Minibinder variants against a periplasmic or secreted lipoprotein

This site asks a binder to cover a largely polar surface and repay the cost of displacing its water. The target, a periplasmic or secreted lipoprotein, presents arginines, histidines and threonines across strands, loops and a helix, with a few nonpolar side chains among them. All structures and outcomes here are computed, and none has been confirmed by experiment.

Target sequence: MRLPRNLSGQRLIYLLKIFGYQVTRQTGSHIRLTTLEMGEHHMTIPQHNALRVGTLSVILTDVAQHFQMSKEEVIEQLFKDEP

Starting binder, 94 residues: NNYPKWLQKFFKELLKFFSGEITKEEFEKYLKTNLTKEELVIGFNQFIVYLSSLSDKEFDKITNSEADQSFDFDEYDNIETSDEVEEEYVSIVQ

The two are predicted to dock like this:
């Protein structure tokens, strides 16, 4: 099992900074991130204490697509320091 | 159309809610009477992708709506599902 369980939205936002994502907008339940690396790209992250694996998966697929990486490469980069 | 008809309907109703065409109560009734827990999870995951695809202007237009401010997305992000989430994760990494 490679995707973490119980990863918070805030923790994911922190980790995504390695890809240049910064918070640019926030709704009551969602946070919008923007990166300029490899072009402008936006992400939406639920403000949730524990993200579902499926939710995390669709987010990481979107990141992988933008950076022209495999999802596995994104997972490795984001979670290399996680237990 | 690459989406299942239920997902197309979900998006249609969601956008009606955000435009003010239907009320929060009407939208919640639609969700509770027409969709399974698994369909709700998939639908709201796809909504996350949709919001990500919007320009800043489009995003601001939707998120400044009274609907966005009144709706408890956490209720639908916290739906308990079966062990199928485990199987979905395994299939993703294979």
């Amino acid at each position: 099992m490679r995707l973490p369980r119980n990863l918070s939205g805030q923790r994911l936002i922190y980790l995504l900074k390695i890809f240049g994502y910064q918070v640019t907008r926030q709704t009551g339940s969602h946070i919008r991130l923007t990166t300029l690396e490899m072009g402008e790209h936006h992400m939406t992250i639920p403000q949730h204490n524990a993200l579902r694996v499926g939710t995390l998966s669709v987010i990481l697929t979107d990141v992988a697509q933008h950076f022209q990486m495999s999802k596995e490469e994104v997972i490795e980069q984001l979670f290399k320091d996680e237990p | 159309n690459n989406y299942p008809k239920w997902l197309q309907k979900f998006f249609k109703e969601l956008l009606k809610f955000f435009s003010g065409e239907i009320t929060k109560e009407e939208f919640e009734k639609y969700l509770k009477t027409n969709l399974t827990k698994e369909e709700l999870v998939i639908g709201f995951n796809q909504f996350i992708v949709y919001l990500s695809s919007l320009s800043d202007k489009e995003f601001d237009k939707i998120t400044n709506s009274e609907a966005d401010q009144s709706f408890d997305f956490d209720e639908y992000d916290n739906i308990e599902t079966s062990d199928e989430v485990e199987e979905e994760y395994v299939s993703i990494v294979q």

The binder's third helix lies against target Met43, Thr44, Pro46 and Thr55. Its fourth helix faces target Arg25, Thr27 and Arg32, while its sixth helix and the following loop reach target His30, His48 and Arg52. Each trial mutates the parent sequence, meaning the best binder so far, and is compared with it.

Trial 1 changes Asn45 to Glu and Tyr89 to Phe, and by prediction the binder may well bind just as before. In the third helix, Glu45 trades asparagine's hydrogen bond to target Thr55 for one to that residue's backbone, perhaps an even exchange. Position 89, in the seventh helix, has no lasting target contact either way. Neither mutation is kept.

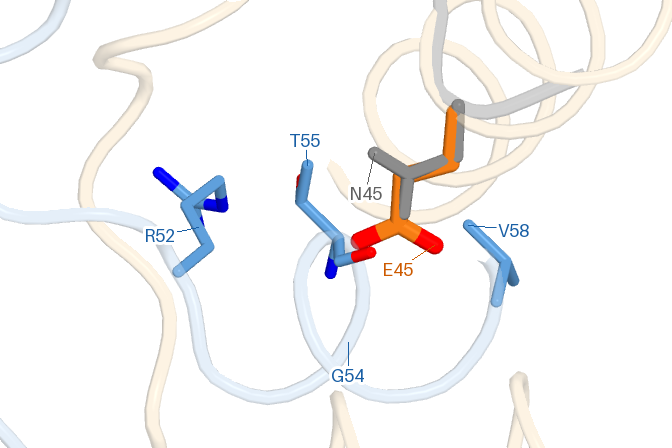
Asn45 to Glu near target Arg52, Gly54, Thr55 and Val58, with the old side chain gray, the new one orange and target residues blue. Dashes in these pictures mark polar contacts in a single prediction; the text counts only contacts that most of the models share.

With Asp56 to Asn and Glu86 to Asp in trial 2, the modelled binder appears to hold just as tightly. Position 56, in the fourth helix, exchanges a salt bridge with target Arg32 for a hydrogen bond. In the seventh helix, Asp86 newly reaches target Val53 and the Gly54 backbone. These effects may be small or may cancel, and the parent sequence stands.

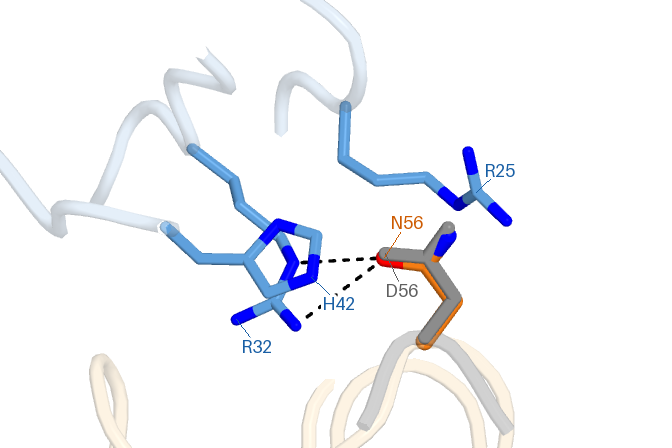
Asp56 to Asn beside target Arg25, Arg32 and His42.

Trial 3 changes Glu86 to Leu, and predicted binding stays put. Leucine rests against target Gly54 where glutamate had no steady partner, but binder Val41 and Val49 lose touch with target Arg52 and Val58, possibly offsetting this. The mutation is dropped.

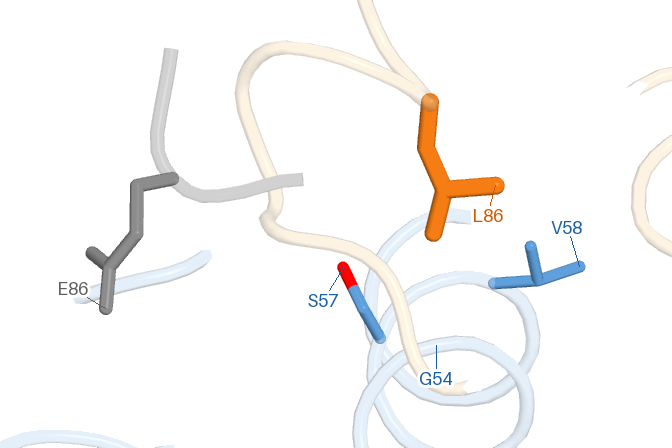
Glu86 to Leu near target Gly54, Ser57 and Val58, with the old binder laid onto the new pose.

With Tyr89 to Phe alone in trial 4, computed affinity may well be unchanged. Neither ring settles against the target, so removing the hydroxyl probably matters little in this parent sequence, which keeps its tyrosine.

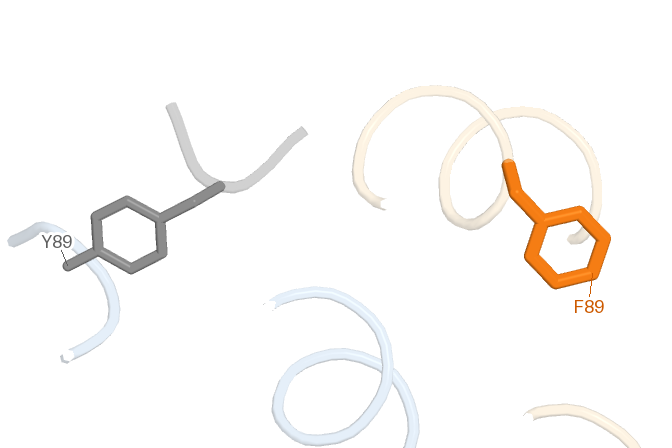
Tyr89 to Phe, with the old binder laid onto the new pose and no target residue near enough to draw.

Trial 5 changes Ile79 to Gln, and the binder appears just as tight in the prediction. This loop residue hydrogen-bonds to target Arg52 through its backbone before and after, which may explain the tolerance for a polar side chain. Binder Val41 and Asp77 lose their Arg52 contacts at no evident cost. Ile79 stays.

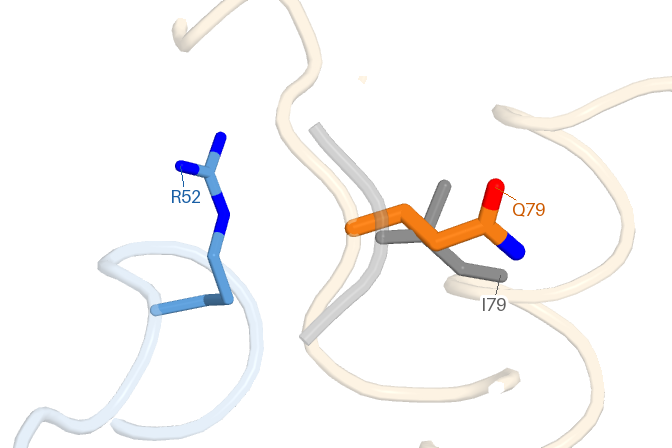
Ile79 to Gln beside target Arg52.

In trial 6, Asp77 to Glu sends predicted binding up. Aspartate, in the sixth helix, lies against target His48 and bonds to Arg52 through its backbone. Glutamate gives up that backbone bond but hydrogen-bonds to target His30 and His48, suggesting that the extra methylene brings its carboxylate within reach of both rings. Glu77 enters the parent sequence.

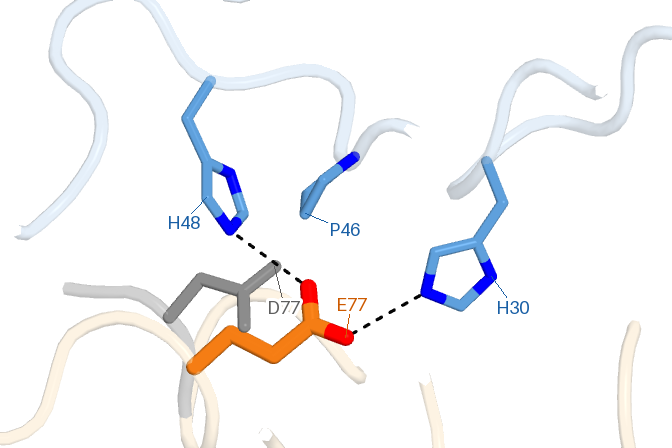
Asp77 to Glu with target His30, Pro46 and His48.

With Asp68 to Tyr in trial 7, the modelled binder may well bind more avidly. Aspartate in the fifth helix has no steady target partner, whereas tyrosine lies against target Thr27 and His30 and hydrogen-bonds to both. A large ring with a polar tip plausibly suits residues that offer both surface and bonding groups. Binder Phe47 also meets target His30, and binder Tyr89 reaches target Thr55. Tyr68 is carried forward.

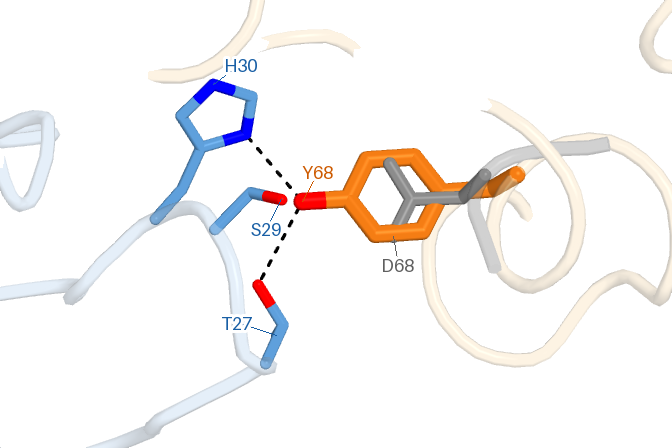
Asp68 to Tyr with target Thr27, Ser29 and His30.

Trial 8 pairs Ser52 to Asn with Ser55 to Ala, and the binder appears less tight in the prediction. Ser52, in the third helix, hydrogen-bonds to target Thr44 through side chain and backbone. Asparagine keeps the side-chain bonds but loses the one from its own backbone, perhaps because it needs more room. Loop position 55 only grazes target Arg32 in either form. The effects cannot be separated, and both mutations are dropped.

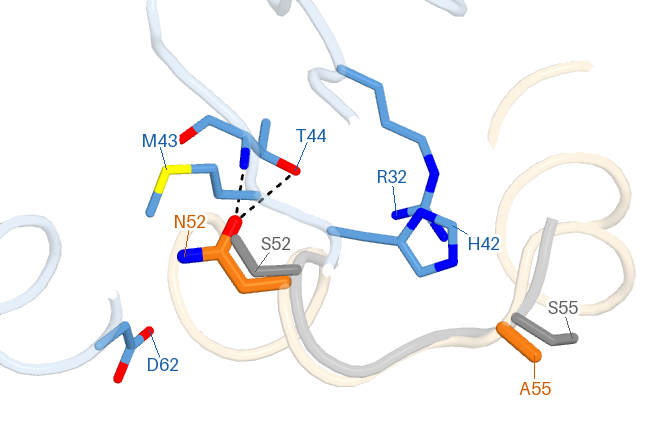
Ser52 to Asn and Ser55 to Ala with target Arg32, His42, Met43, Thr44 and Asp62.

Trial 9 changes Phe59 to Asp and Asp83 to Asn, and expected binding goes down. Phe59, in the fourth helix, covers target Arg25, Thr27 and Arg32. Aspartate forms salt bridges with the arginines but leaves Thr27, while Asn83 in the seventh helix forfeits a salt bridge to target Arg5. Either loss could outweigh the new charge pairing. The parent sequence is unchanged.

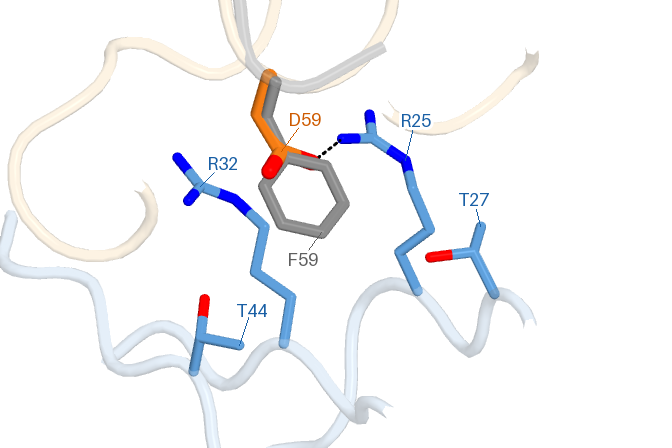
Phe59 to Asp among target Arg25, Thr27, Arg32 and Thr44.

With Leu51 to Arg in trial 10, the binder may well bind less avidly, by prediction. Leucine in the third helix sits against target His30 and Thr44. Arginine hydrogen-bonds to His30 but leaves Thr44, and binder Ser52 loses its backbone bond there too. A long cationic side chain probably fits poorly on this arginine-rich face. Leu51 stays.

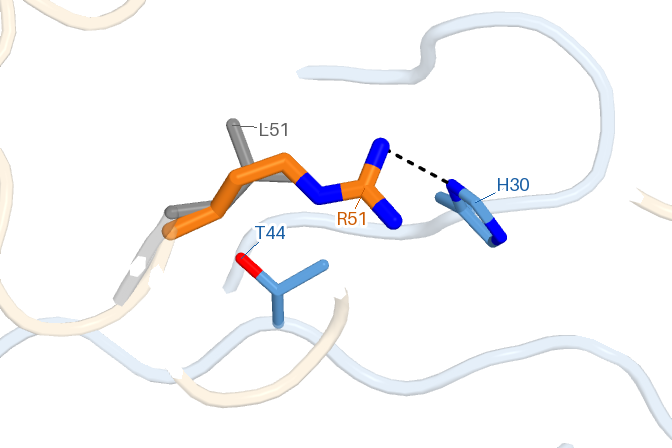
Leu51 to Arg beside target His30 and Thr44.

Trial 11 combines Phe59 to Ile with Asn78 to His, and the modelled binder appears to bind far less tightly. Isoleucine still touches target Arg25 and Arg32 but misses Thr27. His78, in the sixth helix, stays against target His48 without asparagine's hydrogen bond. As in trial 9, binder Phe47 and Leu51 leave target His30 and binder Ser52 loses its backbone bond. The flat Phe59 ring may therefore support the wider interface, though neither trial isolates it. Both mutations are discarded.

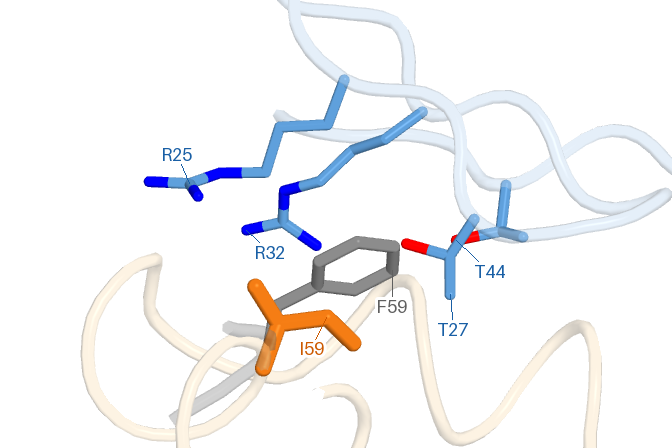
Phe59 to Ile among target Arg25, Thr27, Arg32 and Thr44.

With Gln46 to Thr in trial 12, computed binding rises. Neither residue at this third-helix position touches the target steadily, and binder Val41, Asn45 and Phe47 actually lose interactions, so the contacts do not explain the gain. Thr46 joins the parent sequence.

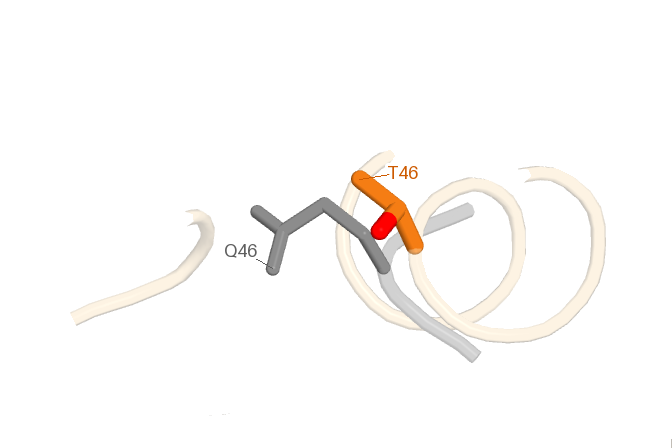
Gln46 to Thr, with no target residue near enough to draw.

Trial 13 changes Asn45 to His and Tyr89 to Phe, and the prediction is that the binder may well bind more avidly. Asn45 by now only brushes the target, while histidine lies against target Arg52 and Thr55 and hydrogen-bonds to the latter. Phe89 gives up tyrosine's bond to Thr55 and rests on target Gly54 and Val58, a reasonable setting for a nonpolar ring. Trial 4 tested Phe89 when that position made no steady contact, so it cannot assign the credit here. Both mutations are kept.

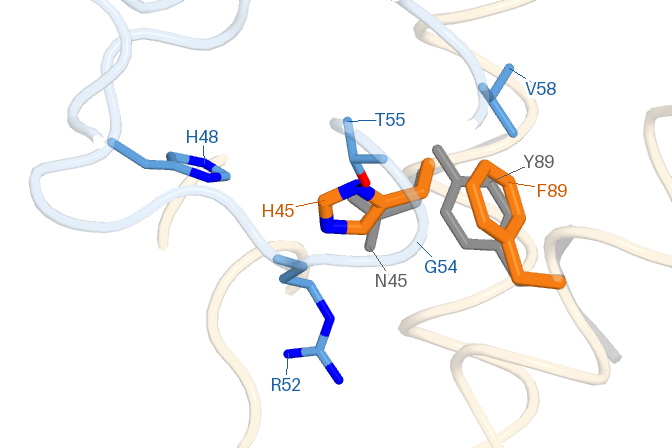
Asn45 to His and Tyr89 to Phe with target His48, Arg52, Gly54, Thr55 and Val58.

With Glu77 to His in trial 14, modelled binding appears looser. Histidine hydrogen-bonds to target His30 and gains a backbone bond to Arg52, but touches His48 without bonding to it. Of the residues tried here, only glutamate bonds to both target histidines, which likely accounts for its advantage. Glu77 remains.

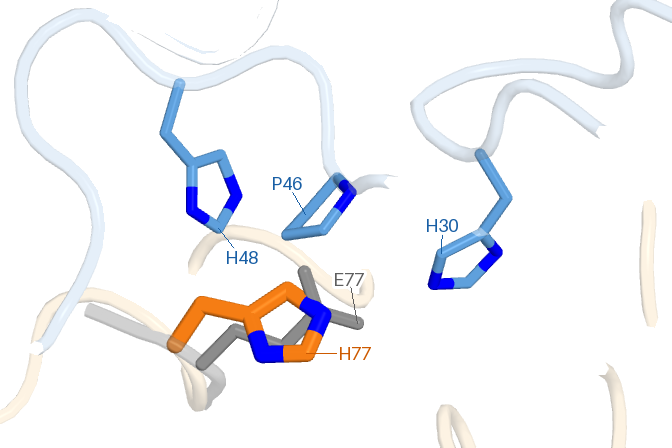
Glu77 to His with target His30, Pro46 and His48.

Trial 15 changes Leu51 to Phe and Glu86 to His, and predicted binding falls. Phenylalanine keeps leucine's contacts, although binder Phe59 slips off target Thr27. Glu86, unengaged when replaced earlier, now forms a salt bridge with target Arg52, touches Val53 and bonds to the Gly54 backbone; histidine merely leans on Arg52. Lost charge pairing, added bulk or both could be responsible. Neither mutation is kept.

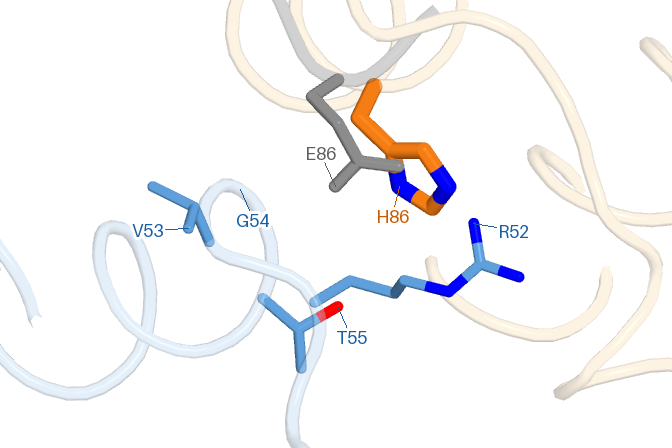
Glu86 to His with target Arg52, Val53, Gly54 and Thr55.

With Asp60 to Gly in trial 16, the modelled binder may well bind just as before. The fourth helix loses a salt bridge to target Arg25, but binder Asn64 picks up a hydrogen bond to that arginine, which may compensate. Asp60 is retained.

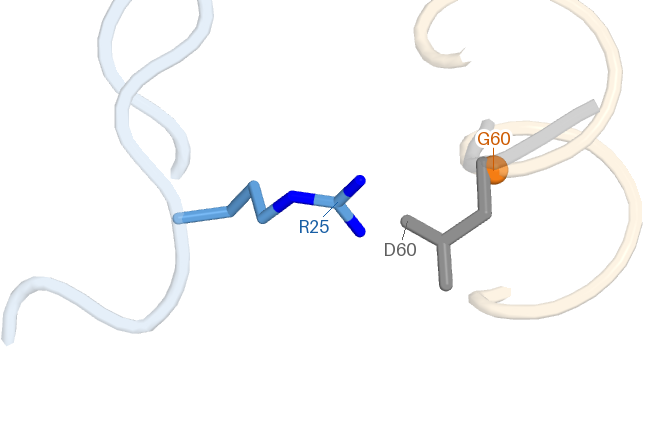
Asp60 to Gly beside target Arg25.

The best design overall carries Asn45 to His, Gln46 to Thr, Asp68 to Tyr, Asp77 to Glu and Tyr89 to Phe. It is predicted to bind far better than the starting binder, and its interface is modelled with confidence.

Final sequence: NNYPKWLQKFFKELLKFFSGEITKEEFEKYLKTNLTKEELVIGFHTFIVYLSSLSDKEFDKITNSEAYQSFDFDEYENIETSDEVEEEFVSIVQ

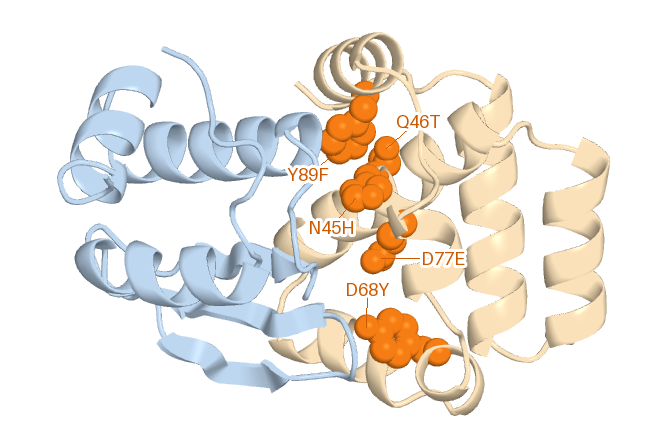
The whole final complex, with the target pale blue, the binder pale orange and side chains that differ from the start as orange spheres.

The predictions favor a binder that both covers this target's polar groups and hydrogen-bonds to them. The clearest cases are tyrosine at 68, against target Thr27 and His30, and glutamate at 77, spanning target His30 and His48. They also favor leucine at 51 over target His30 and Thr44, and threonine at 46 for reasons unexplained. Paired mutations lend less certain support to a small serine at 52, a flat ring at 59 against the target's arginines, Asn78 beside target His48, and His45 with Phe89 along the target's helix. The same caution applies to acids at 83 and 86, facing target Arg5 and Arg52.

Binder positions 56, 60 and 79 seem tolerant of the replacements tried. The predictions disfavor arginine at 51, aspartate or histidine at 77, and both variants lacking Phe59. Charge matching alone looks like a weak guide, since one variant sheds a salt bridge to target Arg25 at no predicted cost and another gains such a bridge yet fares worse.